The target was an ATP-binding protein from Microbacteriaceae.

Target sequence: MSAARTEFDVPATVESLDVVQDRFAVWWDALGIDDVRLRFGLETALAEIAANIVEHTRRTDREAGRGYTVVLDATADELVAVLTDNGRPADVDLRAVTMADVDEESGRGLALAIAALDRLEHRHEDGHNIWTLACSR

Starting nanobody, numbered sequentially along the chain rather than by an antibody scheme: QVQLVESGGGLVQAGGSLRLSCAASGSISSIFGMGWYRQAPGKQRELVATIVLSGSTVYADSVKGRFTISRDNAKNTVYLQMNSLKPEDTAVYYCRHLIQDGGTMEAYWGQGTQVTVSS

Structure prediction before any mutation:
């Protein structure tokens, strides 16, 4: 079975977050999925992870040319996003994100992301942080 | 091994109320989100309500103002209070917990409980 897959690179900058959103929208629209809540959940989770990469890079690594690769892939059963950067190891504690003093807007976005995801994984290997987001379609 | 057990479903007349509960058991390290989904015959499973660890909630538009999600973290239990029930609320209701294992969070699902709302 063929799968809808797109891959693109962006700089780890605040300006690139809009690019990720725009490329997600194009990819999503091409899938023909009529599930608004799934879209918002996956889109929100993707945006949060991309923003985390930008913030982590800004705080820990000021080297020019830092970026990340986004892969969006849809099979018959699953939607998967993989983000791979080349920054220093991220110490991600998803408990801390959900336990933090979060305003209503931030908490609602996270609740939508959690409702959409079947799996969220982070690891650091060979100089890359790798984030995997998966949900059933 | 984690198991989720729903209870509280049944048959109720339109306008009535039901309270669902879902307890998680087994070797559980962290639960990050709890929620309820439903599936009517011939339809896709849809989100009804979710609550995250901070207490933030999301509801489907079709149940806002009628359903209330709550939790008891000490018992790893989520509840759904369903008021002003309508025939279109008839479905199998599934609980879902998003549980962390190391660097991964994964969803676990219950077996489902039938809710039937008669007119």
């Amino acid at each position: 079975m063929s799968a809808a897959r797109t891959e693109f690179d962006v700089p780890a900058t605040v300006e690139s977050l809009d690019v990720v959103q725009d490329r997600f929208a194009v990819w999503w629209d091409a899938l023909g999925i009529d599930d608004v809540r799934l879209r918002f959940g996956l889109e929100t989770a993707l945006a949060e992870i991309a923003a985390n990469i930008v913030e982590h890079t800004r705080r820990t690594d000021r080297e020019a040319g830092r970026g990340y690769t986004v892969v969006l892939d849809a099979t018959a059963d699953e939607l998967v996003a993989v983000l791979t950067d080349n920054g220093r190891p991220a110490d991600v504690d998803l408990r801390a994100v959900t336990m933090a003093d979060v305003d209503e807007e931030s908490g609602r976005g996270l609740a939508l992301a959690i409702a959409a995801l079947d799996r969220l994984e982070h690891r650091h290997e060979d100089g890359h942080n790798i984030w995997t987001l998966a949900c059933s379609r | 091994q984690v198991q989720l057990v729903e209870s509280g479903g049944g048959l109720v007349q339109a306008g009535g109320s039901l309270r669902l509960s879902c307890a998680a058991s087994g070797s559980i390290s962290s639960i990050f989100g709890m929620g309820w989904y439903r599936q009517a015959p011939g339809k896709q499973r849809e989100l009804v309500a979710t609550i995250v660890l901070s207490g933030s909630t999301v509801y489907a538009d079709s149940v806002k103002g009628r359903f209330t999600i709550s939790r008891d973290n000490a018992k790893n239990t989520v509840y759904l209070q369903m008021n002003s029930l309508k025939p279109e609320d008839t479905a199998v209701y599934y609980c879902r917990h998003l549980i962390q294992d190391g660097g991964t969070m994964e969803a676990y699902w219950g077996q489902g409980t039938q809710v039937t709302v008669s007119s």

All structures and binding effects described here were predicted by computation, and none was measured in a laboratory.

The first candidate made the substitutions S30T+R96G+T104A in the nanobody, one in CDR1 and two in CDR3. The model could not place the starting design reliably on the target, so the old residues had no identifiable partners. The candidate was predicted to be less likely to bind, and the start remained the working design. Its position was just as uncertain, leaving no contacts to explain the drop or to single out one substitution.

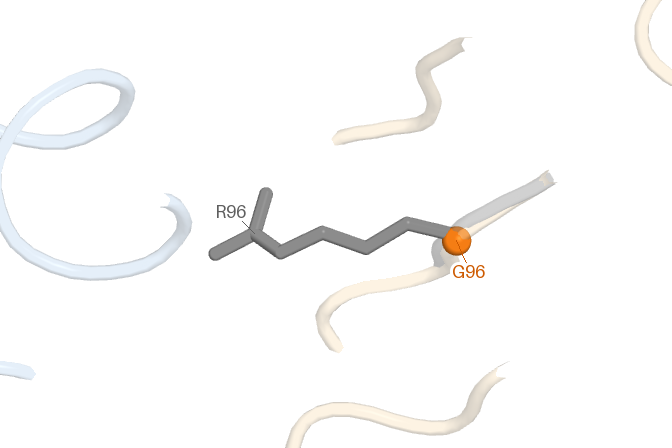
R96G, with the old binder overlaid on the new pose and no target residue near enough to draw; close-ups show the old side chain in gray, the new one in orange and target residues in blue. Only one of the repeated predictions is pictured each time, with dashes for its possible hydrogen bonds; the text counts only contacts that most of the models share.

G103S added a small polar side chain in CDR3, at a glycine that likewise had no known partner. By the model, the chance of binding stayed about the same. The complex was still poorly defined, and the serine was not kept.

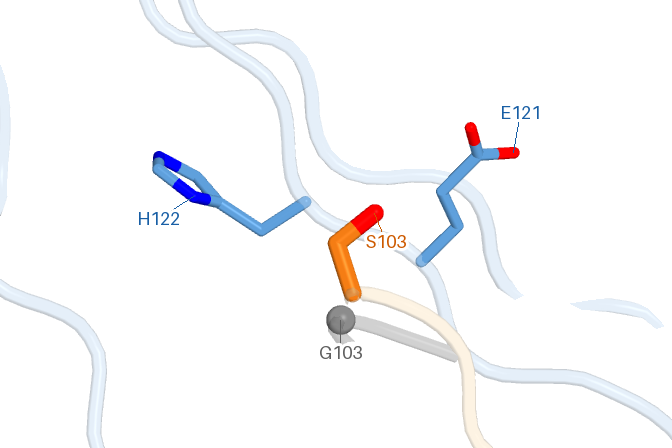
G103S, shown with target residues E121 and H122.

V52I lengthened a branched hydrophobic side chain in CDR2 by one carbon. No contacts could be assigned to the valine. The model judged this candidate more likely to bind, and it became the working design. The nanobody now took up a defined position, with I52 against the target's helical residues L110, A111 and I114. The extra carbon probably let the side chain fill this nonpolar patch well enough to anchor the loop.

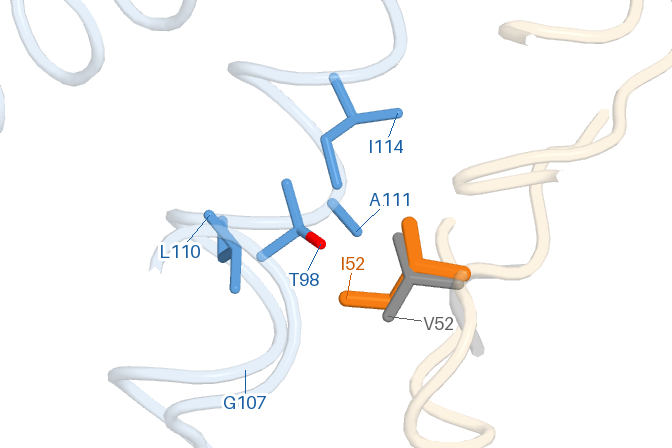
V52I, shown with target residues T98, G107, L110, A111 and I114.

I52M exchanged that isoleucine, resting on the target's L110, A111 and I114, for a longer, unbranched side chain. Binding became far less likely in the model, and I52 stayed. The nanobody no longer had a dependable placement. Since methionine is also hydrophobic, the result suggested that shape mattered here: valine may have been too short, and methionine too long or flexible, for a patch that suited isoleucine.

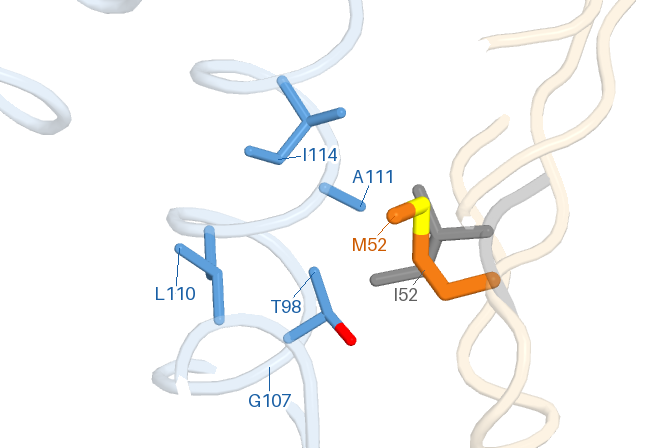
I52M, shown with target residues T98, G107, L110, A111 and I114.

The next candidate was Y59F+L98V. The backbone of Y59, in CDR2, had been hydrogen-bonded to the target's R37, while L98, in CDR3, lay against the target's I114. The pair came out as less likely to bind and was set aside. Again the model could not settle on a position for the nanobody. A shorter valine might have failed to reach I114, but the removal of the tyrosine hydroxyl was not tested separately and could also have contributed.

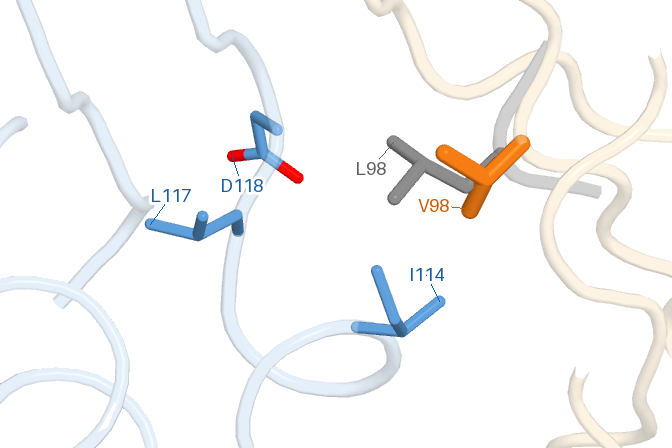
L98V, shown with target residues I114, L117 and D118.

T104D put a negative charge in CDR3, where threonine had leaned on R119 and E121 of a target strand. This candidate was more likely to bind, by the model, and took over as the working design. D104 stayed against E121 and formed a salt bridge with the target's R123, which may have outweighed the repulsion between the neighbouring acids. Elsewhere, the nanobody's S30 gained a hydrogen bond to the target's R95, its R96 gained one to the backbone of A115, and its L98 reached L117. The benefit may therefore have come partly from better seating of the whole interface.

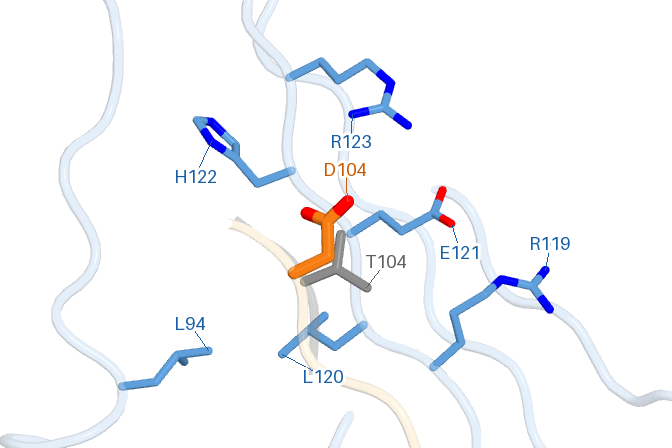
T104D, shown with target residues L94, R119, L120, E121, H122 and R123.

R96Y placed an aromatic ring near the base of CDR3. The arginine had touched the target's A115 and made hydrogen bonds to the backbone of I114, A115 and L117, where a helix ends. The model rated the candidate far less likely to bind, so it was dropped. No reliable complex was predicted. Backbone carbonyls exposed at the end of a helix make good partners for arginine's positively charged hydrogen-bond donors, and a tyrosine hydroxyl probably could not replace them.

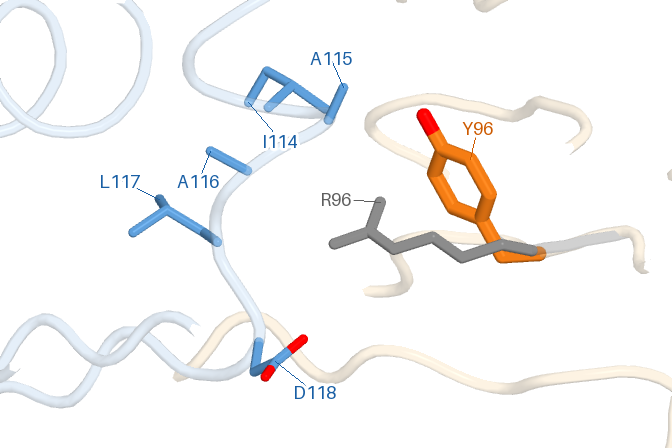
R96Y, overlaid on the earlier design's pose, with target residues I114, A115, A116, L117 and D118.

R96S tried a small polar residue in place of the same arginine, with its bonds to the target backbone at I114, A115 and L117. This too was far less likely to bind in the prediction, and R96 was retained. The nanobody's placement again became uncertain. With both a large and a small hydroxyl-bearing residue faring badly, the likely requirement was arginine's combination of reach, charge and hydrogen bonding.

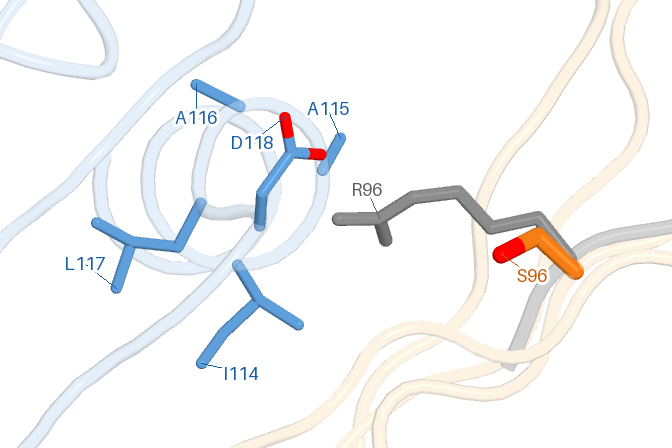
R96S, overlaid on the earlier design's pose, with target residues I114, A115, A116, L117 and D118.

G33S added a side chain to a CDR1 glycine that only grazed the target's I114. The predicted likelihood of binding fell, and the glycine stayed. Serine made no more contact with I114 than glycine had. The nanobody's R96 gained a salt bridge with the target's D118, but its L98 lost touch with L117 and its D104 lost the bridge to R123. Even a small side chain here may have nudged CDR3 out of its preferred position.

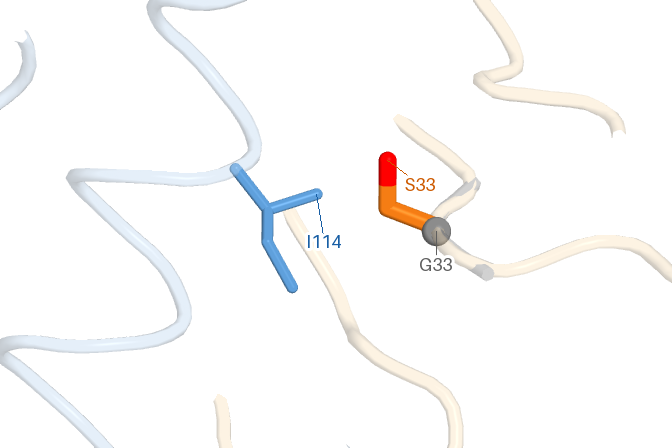
G33S, shown with target residue I114.

F32I swapped a CDR1 ring for a smaller, branched side chain. The phenylalanine had covered the target's L94, R95 and T98. The model found the candidate more likely to bind, making it the new working design. I32 lay between the target's R95 and I114. Around it, the nanobody's I52 reached the target's T98, S54 made a backbone hydrogen bond with that same threonine, and Q100 bonded to the backbone of the target's R95. D104 also no longer sat close to the like charge of the target's E121. Removing the bulky ring plausibly allowed the loops to close in on this helix.

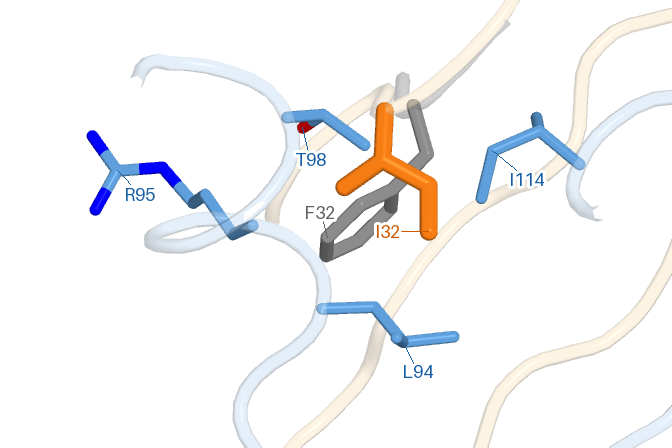
F32I, shown with target residues L94, R95, T98 and I114.

L98F+G103S changed two CDR3 positions. L98 had rested on the target's I114 and L117, and G103 had only brushed its L120 and H122. Together the substitutions made binding more likely by the model, and both were carried forward. F98 contacted the target's I114 and A115, while S103 lightly touched D91, V92, L120 and H122. The nanobody's V58 shifted from the target's R108 to A111, and Q100 settled against L94. R96 gained a salt bridge with the target's D118, while giving up its bond to I114 and its packing against A115. The larger ring may have filled the nonpolar site better. However, G103S had been tried alone only in a design with no defined placement, so its share remained unknown.

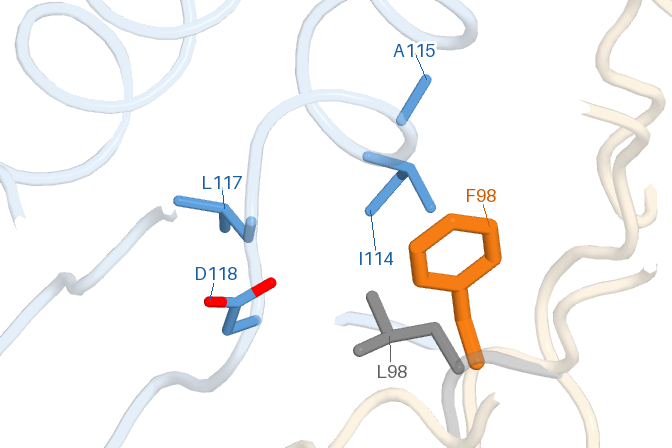
L98F, shown with target residues I114, A115, L117 and D118.

L53H+R96I+A107N spanned CDR2 and CDR3. L53 had lain across the target's R95, T98 and M99. R96 had bonded to the target backbone at A115 and L117 and paired with D118, and A107 had sat against D118 with a backbone hydrogen bond. This candidate was modelled as less likely to bind and was not adopted. The nanobody docked differently, with H53 on the target's R108, I96 on V36 and N107 just brushing R37. Losing the arginine was a plausible cause, given the earlier results at that position, but the other substitutions could also have unseated the loops.

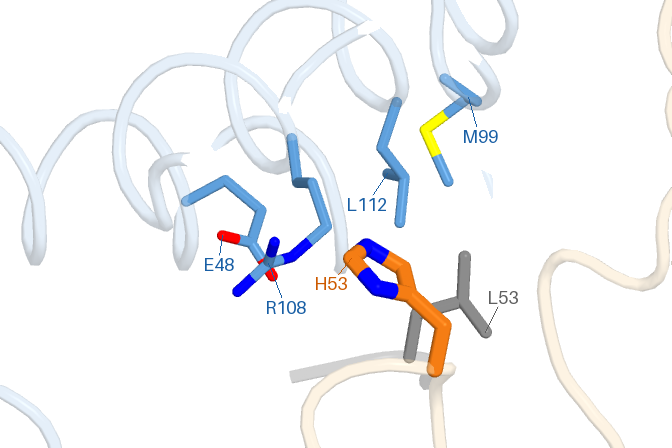
L53H, with the old binder overlaid on the new pose, and target residues E48, M99, R108 and L112.

In Y59W+M105A+E106R, the CDR2 tyrosine had bonded through its backbone to the target's R37. In CDR3, M105 had touched the target's L94, L117 and R119 and shared a backbone hydrogen bond with L120, while E106 had made only glancing contact with D118 and R119. The combination was more likely to bind, according to the model, and replaced the working design. W59 and A105 kept the backbone bonds, although A105 lacked the methionine's packing, and R106 lay along the target's R119. The nanobody's S30 and I32 gained packing on the target's R95 and I114, respectively. R96 regained its bond to the target's I114 but lost the D118 salt bridge, Q100 lost its bond to R95, and F98 moved off A115 to lie on I114, L117 and R119. The smaller alanine may have made room for that ring, though no substitution could be credited individually.

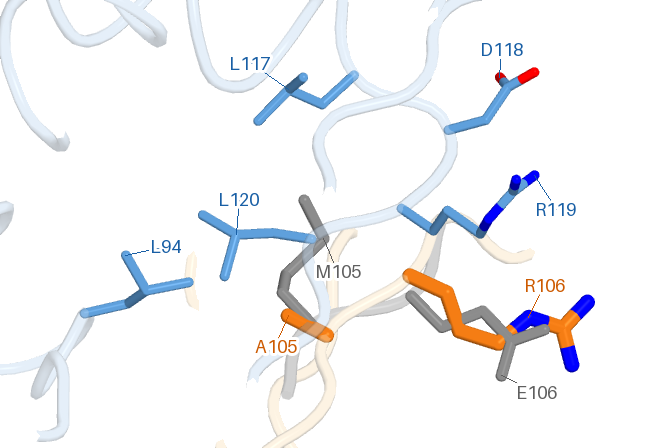
M105A and E106R, shown with target residues L94, L117, D118, R119 and L120.

W59Y+F98L+D104V restored two earlier residues and removed a CDR3 charge. W59 had held the backbone bond to the target's R37, F98 had covered I114, L117 and R119, and D104 had touched E121. By the model, the result was far less likely to bind, and the working design stood. Y59 kept the bond and V104 still touched E121, but L98 reached only I114. The nanobody's S30 and Q100 lost their packing on the target's R95 and L94, and its V58 slid from A111 back to R108. New contacts from T50 to the target's A111 and from S103 to the H122 backbone evidently did not compensate. An underfilled site around position 98 was one possible reason, though the three changes could not be separated.

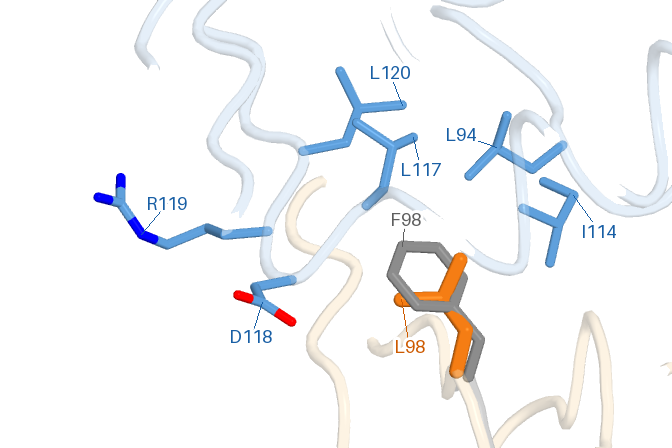
F98L, shown with target residues L94, I114, L117, D118, R119 and L120.

F98W enlarged the CDR3 ring that sat on the target's I114, L117 and R119. The predicted chance of binding dropped sharply, and phenylalanine was kept. W98 actually touched more of the target, adding L94, D118 and L120 and a hydrogen bond to the L117 backbone, and the nanobody's R96 again paired with D118. In CDR1, however, S30 came away from the target's R95, and I32 from T98 and I114. The larger ring probably acted as a wedge, gaining local contact at the expense of the neighbouring loop.

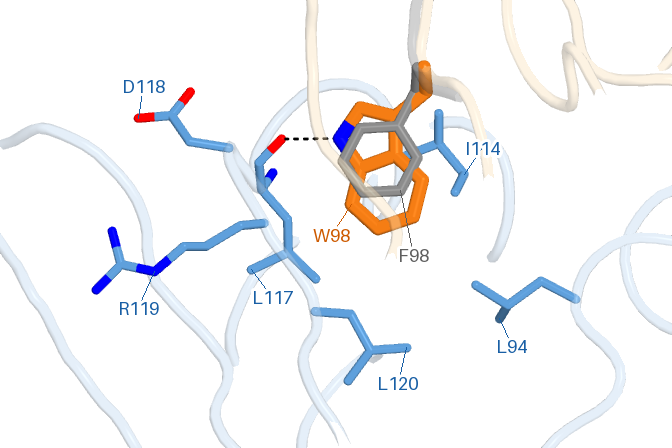
F98W, shown with target residues L94, I114, L117, D118, R119 and L120.

A107N was then tried alone, at the CDR3 alanine that touched the target's D118 and shared a backbone hydrogen bond with it. The model considered this candidate less likely to bind, so the alanine remained. N107 preserved those contacts and added hydrogen bonds to D118 and the L117 backbone, but the nanobody's R96 lost its bond to the target's A115. The asparagine may have crowded the arginine at the helix end, so that the extra bonds brought no net benefit.

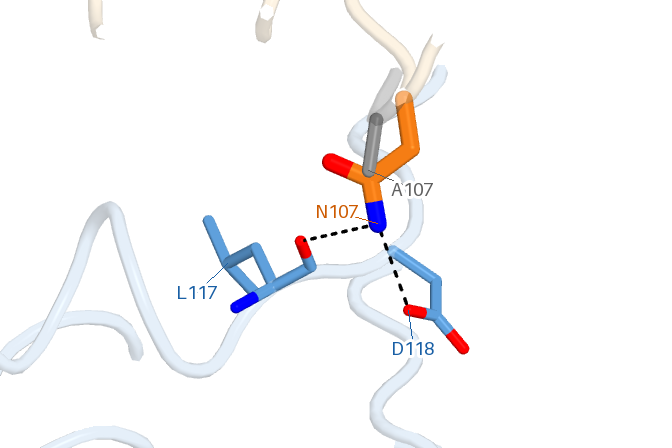
A107N, shown with target residues L117 and D118.

The best design overall was the one produced by Y59W+M105A+E106R, which also carried F32I+V52I+L98F+G103S+T104D. It was far more likely to bind than the start, by the model, and its interface was predicted with confidence.

Final sequence: QVQLVESGGGLVQAGGSLRLSCAASGSISSIIGMGWYRQAPGKQRELVATIILSGSTVWADSVKGRFTISRDNAKNTVYLQMNSLKPEDTAVYYCRHFIQDGSDARAYWGQGTQVTVSS

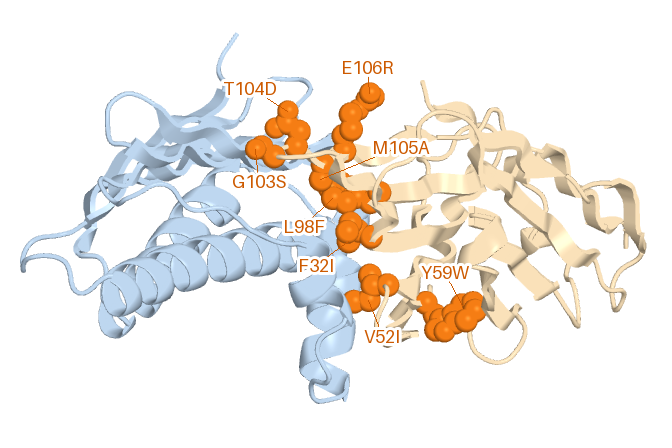
The whole final complex, with the target in pale blue, the binder in pale orange and the side chains that differ from the start as orange spheres.

On this target, the predictions favored a binder that covered a nonpolar helical surface with closely fitted side chains. The clearest preference was for isoleucine at binder position 52, against the target's T98, L110, A111 and I114. Isoleucine also suited position 32, between the target's L94, R95, T98 and I114, with glycine beside it at 33. At binder position 98, phenylalanine appeared to be the best-fitting size for the target's I114, L117 and R119, although smaller residues were compared with it only alongside other substitutions.

The polar anchor the predictions favored was the binder's R96, bonded to the target backbone at I114, A115 and L117. Next to it, CDR3 ran along the target's strand, with binder S103, A105 and A107 pairing through the backbone with H122, L120 and D118. Small side chains served at those positions, and aspartate was preferred to threonine at 104, even though its salt bridge did not persist. The binder's W59 backbone and D61 side chain also held the target's R37.

The predictions argued against replacing R96, and against valine or methionine at binder position 52, phenylalanine at 32, serine at 33, tryptophan at 98 and asparagine at 107. Extra contacts at one residue did not help when they came with the loss of a neighbouring anchor.